Mutational analysis of a minibinder against an archaeal DUF192 domain-containing protein

The surface that the binder covers on its target, a DUF192 domain-containing protein from Archaea, is made of loops rich in leucine and phenylalanine. The binder is a helical miniprotein of 75 residues that faces these loops with its first two helices.

Target sequence: MIKVNNKIIIKKKKIISPLKQGLGLMFFPRKKFDFGLIFKREYESIVGSSIHMLFVFYSINVLFLDSNKKVIDIKKRLRPFTFYSPKKKAKYIIELPIETDISFIKINDIISF

Starting binder sequence: MSREEVIEEIYAQAVEGVERFLALMPGADPDAVFRFTARFLLRPTPLQYMGPLSEEEVEELVEEGLRRYREAAAQ

Modelled complex:
Amino acid sequence: MIKVNNKIIIKKKKIISPLKQGLGLMFFPRKKFDFGLIFKREYESIVGSSIHMLFVFYSINVLFLDSNKKVIDIKKRLRPFTFYSPKKKAKYIIELPIETDISFIKINDIISF
Amino acid sequence: MSREEVIEEIYAQAVEGVERFLALMPGADPDAVFRFTARFLLRPTPLQYMGPLSEEEVEELVEEGLRRYREAAAQ
Repeated sequence: MIKVNNKIIIKKKKIISPLKQGLGLMFFPRKKFDFGLIFKREYESIVGSSIHMLFVFYSINVLFLDSNKKVIDIKKRLRPFTFYSPKKKAKYIIELPIETDISFIKINDIISF
Repeated sequence: MSREEVIEEIYAQAVEGVERFLALMPGADPDAVFRFTARFLLRPTPLQYMGPLSEEEVEELVEEGLRRYREAAAQ
């Protein structure tokens, strides 16, 4: 499960190692996207933390975390066929279904997963 | 990670891409989807592990991956 300040935001998670991260949610059916997809980066960088939505056919919510799992950027409703770069370098990227309520999450909140 | 291990993982992701795409578009040509997905992945992923590939190298790897994909499907 994925938590913010001890509150569960989503029960299912999948953690993807760096080598397996190329495909991401490409072609993944929206109906099956009911988990938090966690990209663990090898190292922190802005370029390496940028994401694309090429061939992802629905909007998602995204959290960007530093190595301490602290929220450093939040992108709500990232649209299909777009790109986004976080404001600071990230170690973890969490892609969430659009239905996951992240409205209460703030910069500097701590995520556990 | 060796070069071969990186390439094999890209091929595995291309196979997964075919499975996902055909679930969305059942009439699609699996070979075309494999080529597209493998080609799409072969550019960014190798940069992180083994440096840039030339376009000729990318196309050679795509066709070798397709050969392996067809062989596995025939078994």

All structures and changes in binding described here are computed predictions, not laboratory measurements. In each round, a script chooses mutations and applies them to the current lead, the best design so far, which is initially the starting binder. Target residues are labelled as such, and all others belong to the binder.

Round 1. The mutations are Val6 to His and Phe40 to Leu. Val6, in helix 1, rests on target Leu19, while Phe40, in helix 2, lies against target Met26, His52 and Leu54. With both in place, predicted binding is weaker than for the current lead, which is kept. The variant has no reliable placement on the target. A polar ring beside leucine or a smaller side chain at position 40 could each cost nonpolar contact.

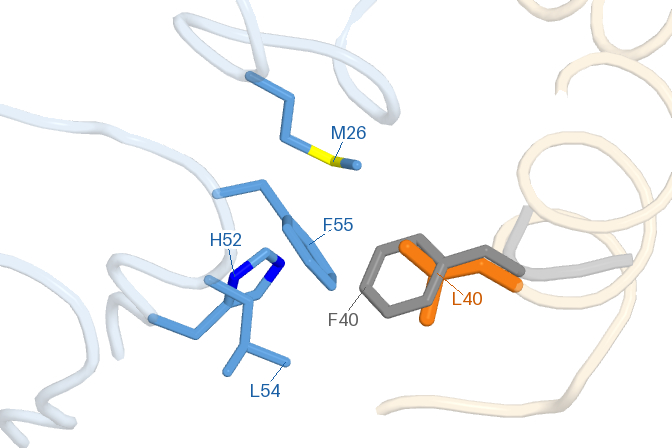
Phe40 to Leu near target Met26, His52, Leu54 and Phe55, with the old side chain in gray, the new one in orange and target residues in blue. Only one of the repeated predictions is pictured each time, with dashes for its possible hydrogen bonds; the discussion ignores those that don't recur across predictions.

Round 2. The only mutation is Tyr49 to Trp, in helix 2. The tyrosine leans on target Leu19 and hydrogen bonds to its backbone. The change merits attention because it is predicted to impair binding, and it is dropped. The new contacts are uncertain, but the bulkier indole, lacking a hydroxyl, probably cannot reproduce that bond.

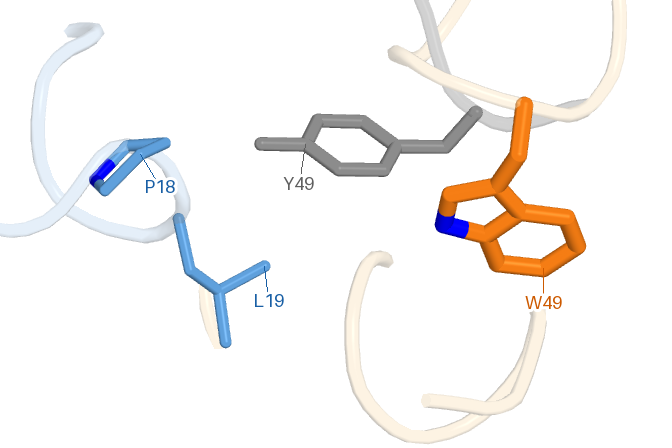
Tyr49 to Trp beside target Pro18 and Leu19.

Round 3. Helix 2 receives Thr37 to Leu, Phe40 to Tyr and Pro44 to Gly. Thr37 grazes target Leu23 and Phe27, Phe40 covers target Met26, His52 and Leu54, and Pro44 makes no lasting contact. Predicted affinity stays where it was, and the current lead stands. Tyr40 keeps target Met26 and hydrogen bonds to target His52, while Leu37 adds a light touch on target Met26. The new bond may simply offset the packing that Tyr40 gives up.

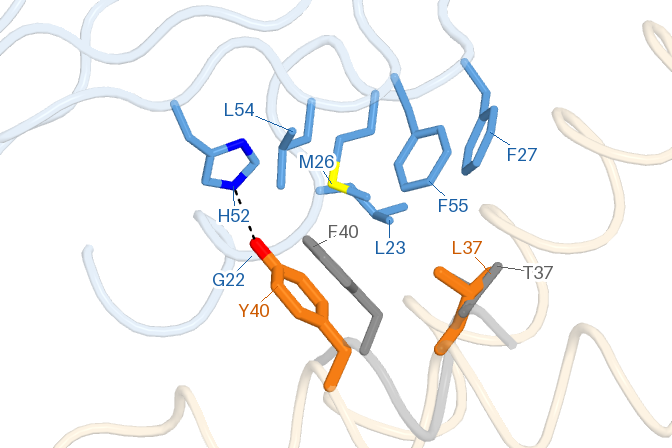
Phe40 to Tyr and Thr37 to Leu, with target Leu23, Met26, Phe27 and His52.

Round 4. Val6 to Leu, Phe40 to Asp and Tyr49 to Phe are combined. Val6 and Tyr49 meet target Leu19, the tyrosine also bonding to its backbone, and Phe40 contacts target Met26, His52 and Leu54. On this prediction, the set would make binding much weaker, and it is discarded. No dependable bound arrangement emerges. A carboxylate on a largely nonpolar patch and the loss of the Tyr49 hydroxyl are both plausible causes.

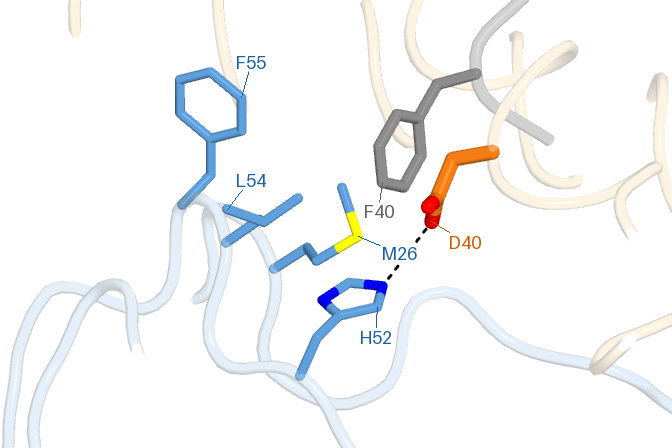
Phe40 to Asp among target Met26, His52, Leu54 and Phe55.

Round 5. Arg20 to Met, in helix 1, is paired with Gln48 to Thr, in helix 2. Arg20 lies along target Leu23, Phe27 and Phe28 and hydrogen bonds to the backbone of target Gly24 and Met26, whereas Gln48 has no regular partner. With the pair in place, modelled binding is far weaker than for the current lead, so neither is kept. The variant cannot be positioned with confidence. Methionine cannot donate arginine's hydrogen bonds, which is the likelier explanation, although the mutations are not separated.

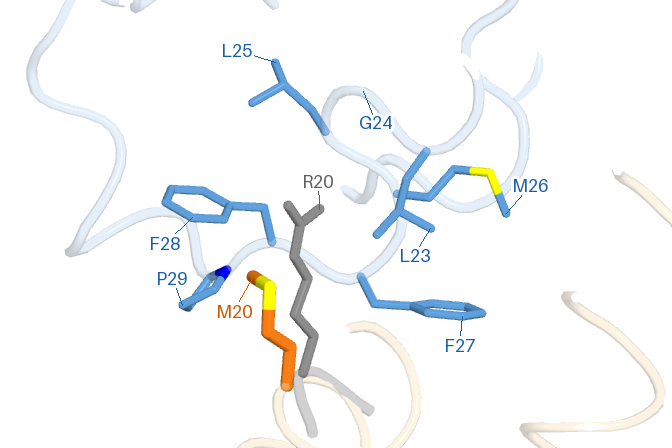
Arg20 to Met, overlaid on the earlier design's pose, with target Leu23, Gly24, Met26, Phe27 and Phe28.

Round 6. Met1 to Pro alters the N-terminal loop, where methionine rests against target Leu19. This mutation is of interest because it improves predicted binding, and the variant becomes the current lead. Pro1 only brushes target Leu19, but Glu9 in helix 1 gains a salt bridge with target Lys20. A more rigid terminus may let the helix settle where these opposite charges can pair.

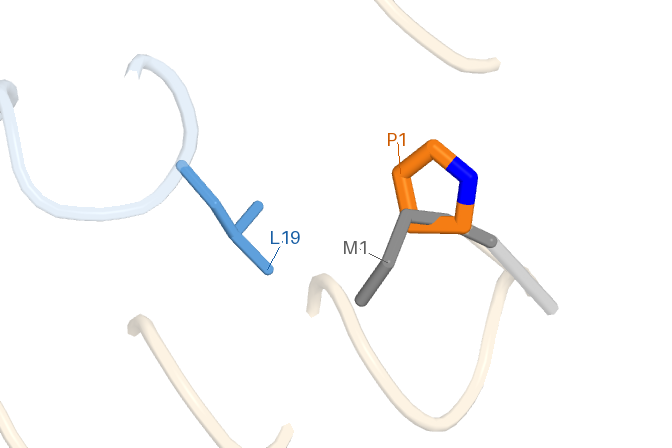
Met1 to Pro next to target Leu19.

Round 7. The mutations are Gln13 to Met, in helix 1, and Phe36 to Asp and Gln48 to Leu, in helix 2. Gln13 hydrogen bonds to the backbone of target Leu19, Gly22 and Leu23 and lies against target Lys20 and Leu23. Phe36 meets target Phe27 and Phe55, and Gln48 skims target Glu42. Computed affinity falls sharply, and the set is rejected. Without a trustworthy pose, the likely costs are the loss of glutamine's backbone bonds and a charge placed beside aromatic rings.

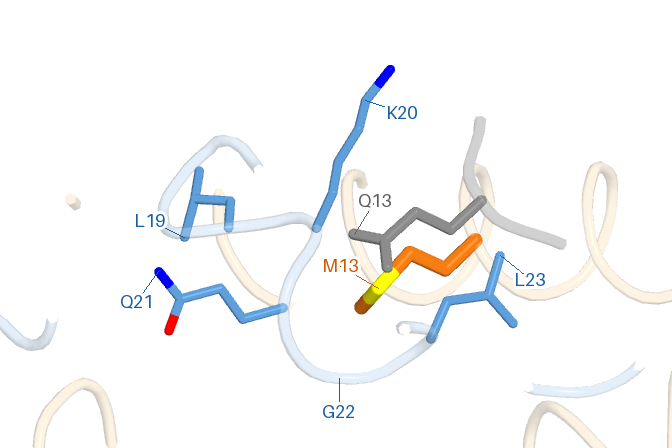
Gln13 to Met alongside target residues Leu19 through Leu23.

Round 8. Met25 to Phe, in the loop after helix 1, accompanies Pro44 to Gly and Thr45 to Leu, in helix 2. Of the old residues, only Thr45 reaches the target, lightly touching its Gly22. On this prediction, the mutations would make binding stronger, and all three enter the current lead. Leu45 grazes target Pro18, Leu19 and Gly22, while Phe25 and Gly44 have no persistent contact. Leucine may suit this nonpolar edge, and removing proline may relax the helix, but no mutation can be credited alone.

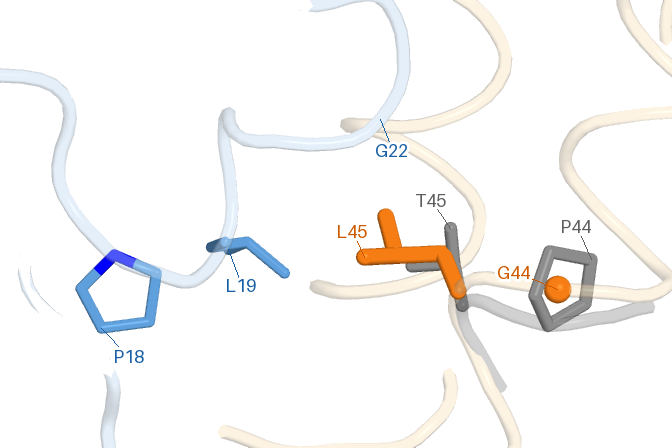
Thr45 to Leu and Pro44 to Gly, with target Pro18, Leu19 and Gly22.

Round 9. Glu16 to Gln and Phe21 to Met, in helix 1, are joined by Gln48 to Met. Glu16 sits on target Leu23, Phe21 sits on target Phe27, and Gln48 just reaches target Arg41. With these in place, predicted binding is much weaker than for the current lead, which is retained. Gln16 and Met21 keep the same partners, and Met48 loses only a marginal touch, so the contacts do not explain a drop this large.

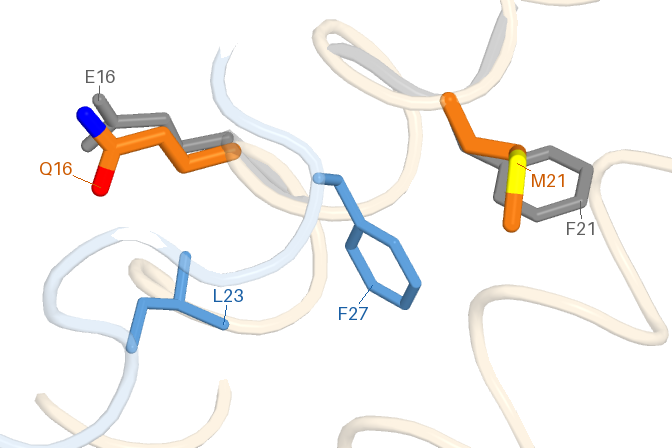
Glu16 to Gln and Phe21 to Met, with target Leu23 and Phe27.

Round 10. Phe21 to Ala is made with Thr37 to Leu. Phe21 presses on target Phe27, and Thr37 lightly touches target Leu23 and Phe27. The pair is notable because it improves modelled binding, and both are carried forward. Ala21 still contacts target Phe27, and Leu37 brushes target Leu23, Met26 and Phe27. Phe25 now engages target Phe27 and Phe57, and Leu45 settles on target Leu19, although packing is lost between Glu9 and target Lys20 and between Phe36 and target Phe27. The small alanine may make room for Phe25 to reach the target's rings.

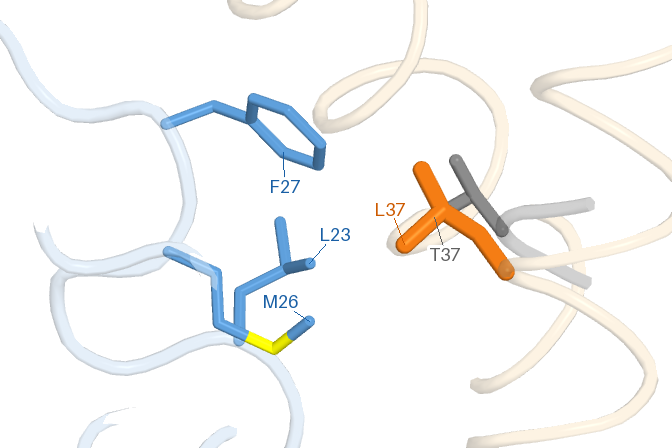
Thr37 to Leu near target Leu23, Met26 and Phe27.

Round 11. Pro30 to Ala and Pro46 to Phe replace two helix 2 prolines that have no sustained contact with the target. Predicted affinity remains about level, and neither mutation is adopted. The new side chains also stay off the interface, which probably accounts for the result.

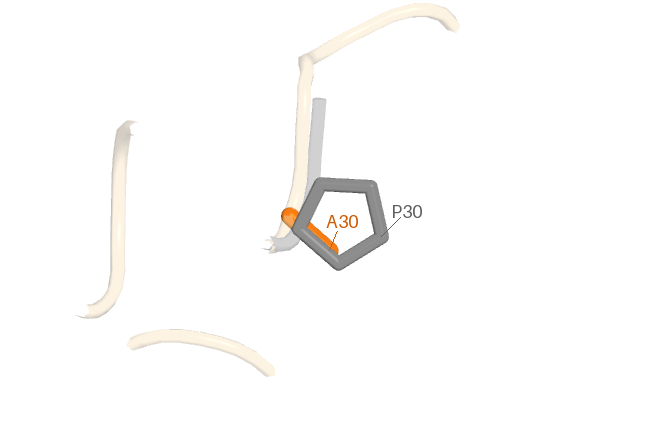
Pro30 to Ala, with no target residue near enough to be drawn.

Round 12. Phe40 to Tyr is combined with Val58 to Ile and Val62 to Ala. Phe40 covers target Met26, His52 and Leu54, while the valines, in helix 3, lie outside the interface. On this prediction, binding would be essentially no different, so the current lead is unchanged. Tyr40 rests on target Met26 and His52 and hydrogen bonds to the histidine. It no longer covers target Leu54, however, and Val6 loses its packing on target Leu19, so gains and losses may cancel.

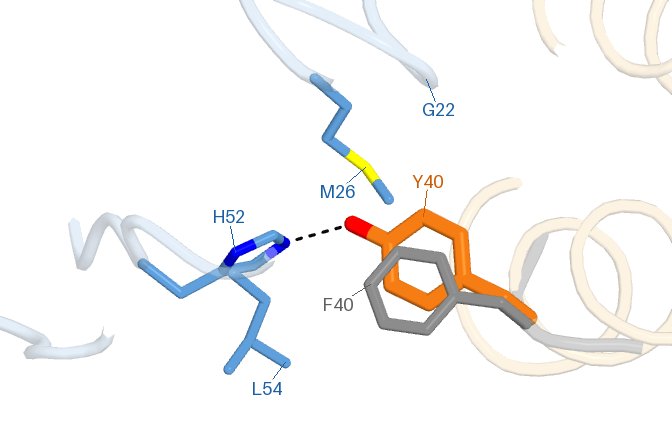
Phe40 to Tyr with target Gly22, Met26, His52 and Leu54.

Round 13. The mutations are Val15 to Ala, in helix 1, Phe40 to Tyr and Pro46 to Phe. Only Phe40 has consistent partners, target Met26, His52 and Leu54. With the three in place, expected binding is about the same as for the current lead, and they are set aside. Tyr40 again bonds to target His52, while Ala15 and Phe46 find no partner. The bond apparently does not guarantee an advantage over phenylalanine.

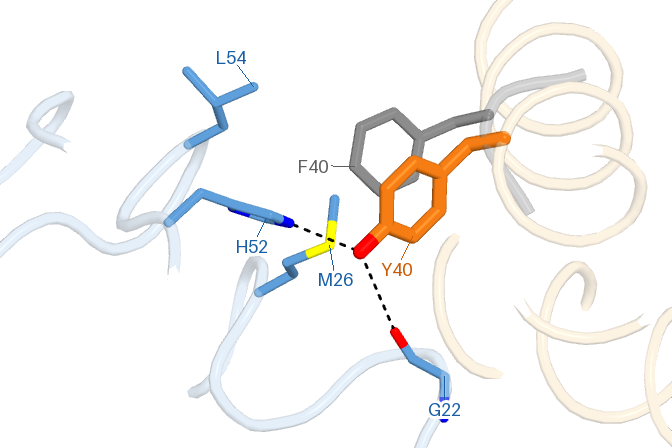
Phe40 to Tyr beside target Met26, His52 and Leu54.

Round 14. Val6 to Phe, Arg20 to Gln, Phe40 to Ala and Leu45 to Arg are made together. Val6 and Leu45 contact target Leu19, Arg20 packs and hydrogen bonds along the target loop from Leu23 to Phe28, and Phe40 covers target Met26, His52 and Leu54. The set is instructive because it severely impairs predicted binding, and it is not retained. The binder's placement becomes uncertain. Shortening residue 20, removing the ring at 40 and putting bulk and charge near target Leu19 could all contribute.

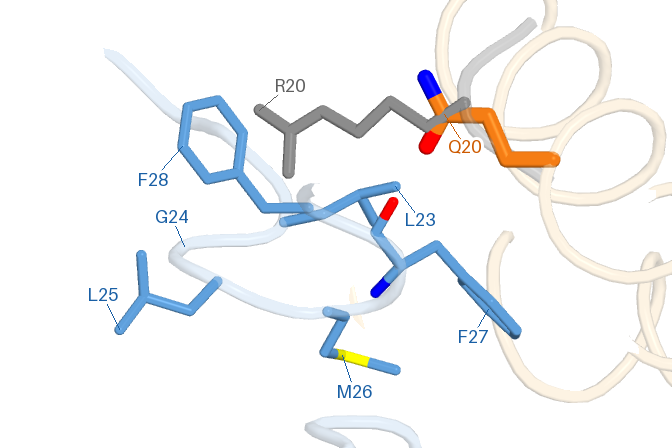
Arg20 to Gln alongside target residues Leu23 through Phe28.

Round 15. Val18 to Thr, in helix 1, comes with Phe40 to Tyr, Pro46 to Phe and Leu47 to Ala, in helix 2. Phe40 meets target Met26, His52 and Leu54, Leu47 skims target Tyr43, and the other two lack stable contacts. Predicted affinity rises, and the variant becomes the current lead. Tyr40 lies on target Met26 and His52 and hydrogen bonds to the latter, while Thr18, Phe46 and Ala47 make no lasting contact. The same bond brings no net gain in rounds 3, 12 and 13, so the contacts alone do not explain this result. Thr18 or Ala47 may help indirectly.

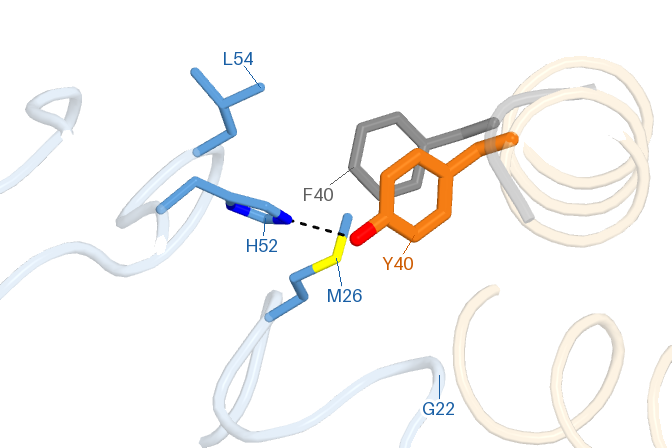
Phe40 to Tyr among target Gly22, Met26, His52 and Leu54.

Round 16. The mutations are Val6 to Leu, Leu37 to Phe, Tyr40 to Trp and Leu45 to Met. Val6 and Leu45 rest on target Leu19, Leu37 grazes target Leu23, Met26 and Phe27, and Tyr40 contacts target Met26 and bonds to target His52. On this prediction, the set would make binding weaker, and it is dropped. Phe37 presses on target Leu23 and Phe27, and Trp40 reaches target Leu54 but forfeits the hydrogen bond. Met45 and Pro1 lie against target Leu19, which Leu6 only brushes. Tyr49 loses its contact with target Pro18 and its bond to the target Leu19 backbone. The larger side chains may shift the binder enough to break polar contacts that extra packing cannot replace.

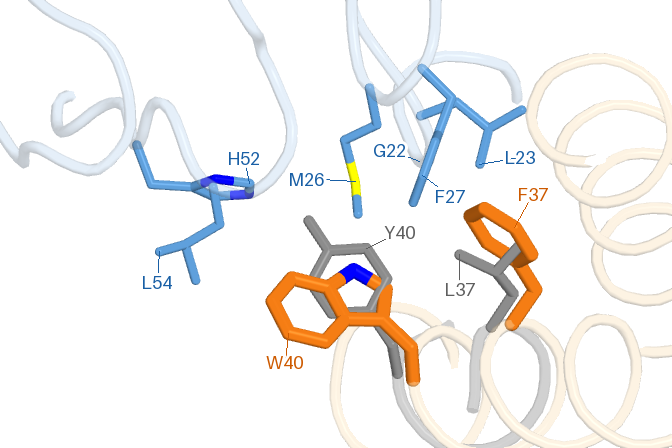
Tyr40 to Trp and Leu37 to Phe, with target Leu23, Met26, Phe27, His52 and Leu54.

Round 17. Glu16 to Asp is paired with Tyr40 to Arg. Glu16 leans on target Leu23, and Tyr40 covers target Met26 and His52, bonding to the histidine. With both in place, computed binding is weaker than for the current lead, which stands. Asp16 keeps its partner, Arg40 still touches and bonds to target His52, and Tyr49 gains a hydrogen bond to target Glu42. Arg40 does not cover target Met26, suggesting that this position needs nonpolar packing even when the bond is present.

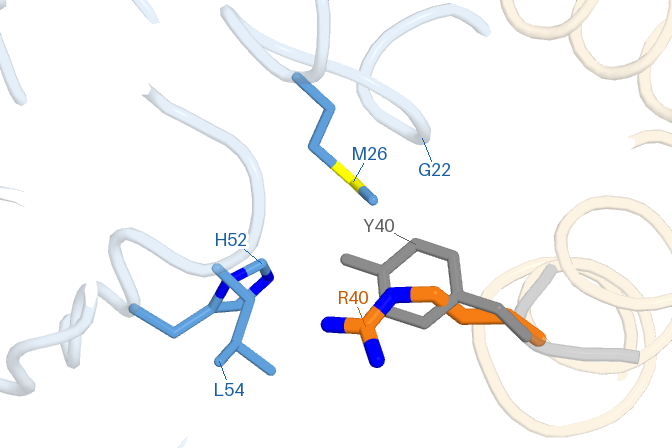
Tyr40 to Arg near target Gly22, Met26, His52 and Leu54.

Round 18. Gln13 to Leu is made alone. In the current lead, Gln13 hydrogen bonds to the backbone of target Leu19 and Gly22 and lies against target Lys20 and Leu23. The mutation deserves a look because it impairs predicted binding, and it is rejected. Leu13 preserves the packing but not the hydrogen bonds, which points to the amide as the useful part of glutamine here.

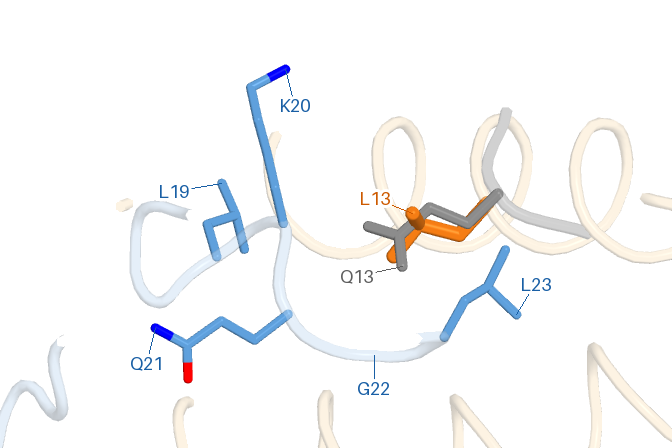
Gln13 to Leu with target Leu19, Lys20, Gly22 and Leu23.

Round 19. The mutations are Glu9 to Tyr, Gln13 to His, Ala21 to Leu and Tyr40 to Ile. Glu9 touches target Leu19 and pairs with target Lys20, Gln13 bonds to the target backbone, Ala21 meets target Phe27, and Tyr40 engages target Met26 and His52. Predicted affinity falls steeply, and none is kept. No reliable complex is obtained. Removing the salt bridge while disturbing the hydrogen bonds at positions 13 and 40 is a plausible cause.

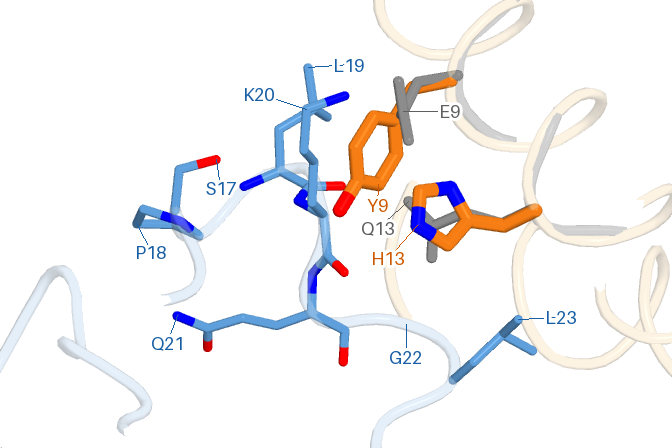
Gln13 to His and Glu9 to Tyr, overlaid on the earlier design's pose, with target residues Ser17 through Leu23.

The best design overall is that of round 15, which has a confidently modelled interface and is predicted to bind far better than the starting binder. It carries Met1 to Pro, Val18 to Thr, Phe21 to Ala, Met25 to Phe, Thr37 to Leu, Phe40 to Tyr, Pro44 to Gly, Thr45 to Leu, Pro46 to Phe and Leu47 to Ala.

Final binder sequence: PSREEVIEEIYAQAVEGTERALALFPGADPDAVFRFLARYLLRGLFAQYMGPLSEEEVEELVEEGLRRYREAAAQ

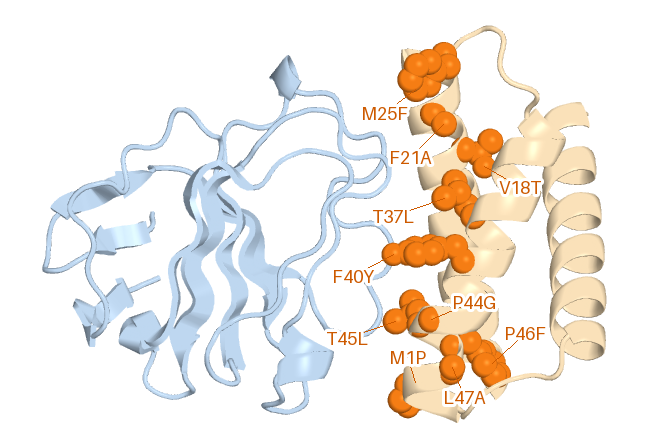
The whole final complex, with the target in pale blue, the binder in pale orange and side chains that differ from the start as orange spheres.

The predictions favor a binder that covers the target's nonpolar side chains while hydrogen bonding to the loop backbone between them. Gln13, Arg20 and Tyr49 supply those bonds. Single mutations support glutamine at 13 and tyrosine at 49, whereas the case for arginine at 20 rests on combined changes. Proline is favored at position 1, and with it comes a salt bridge from Glu9 to target Lys20.

Around these polar contacts, the favored design places the aliphatic Val6 and Leu45 on target Leu19, Glu16 on target Leu23 and Leu41 on target Gly22. A small Ala21 meets target Phe27, Leu24 and Phe25 cover target Phe27 and Phe57, and Phe36 meets target Phe55. Position 40 does best with phenylalanine or tyrosine, whose rings span target Met26 and His52.

The predictions argue against replacing the backbone-bonding side chains with nonpolar ones, even when packing is preserved. Less directly, since these changes come only in combination, they also disfavor a charge at position 36 or 40, an aliphatic residue or tryptophan at 40, and larger side chains than Val6 and Leu45 around target Leu19.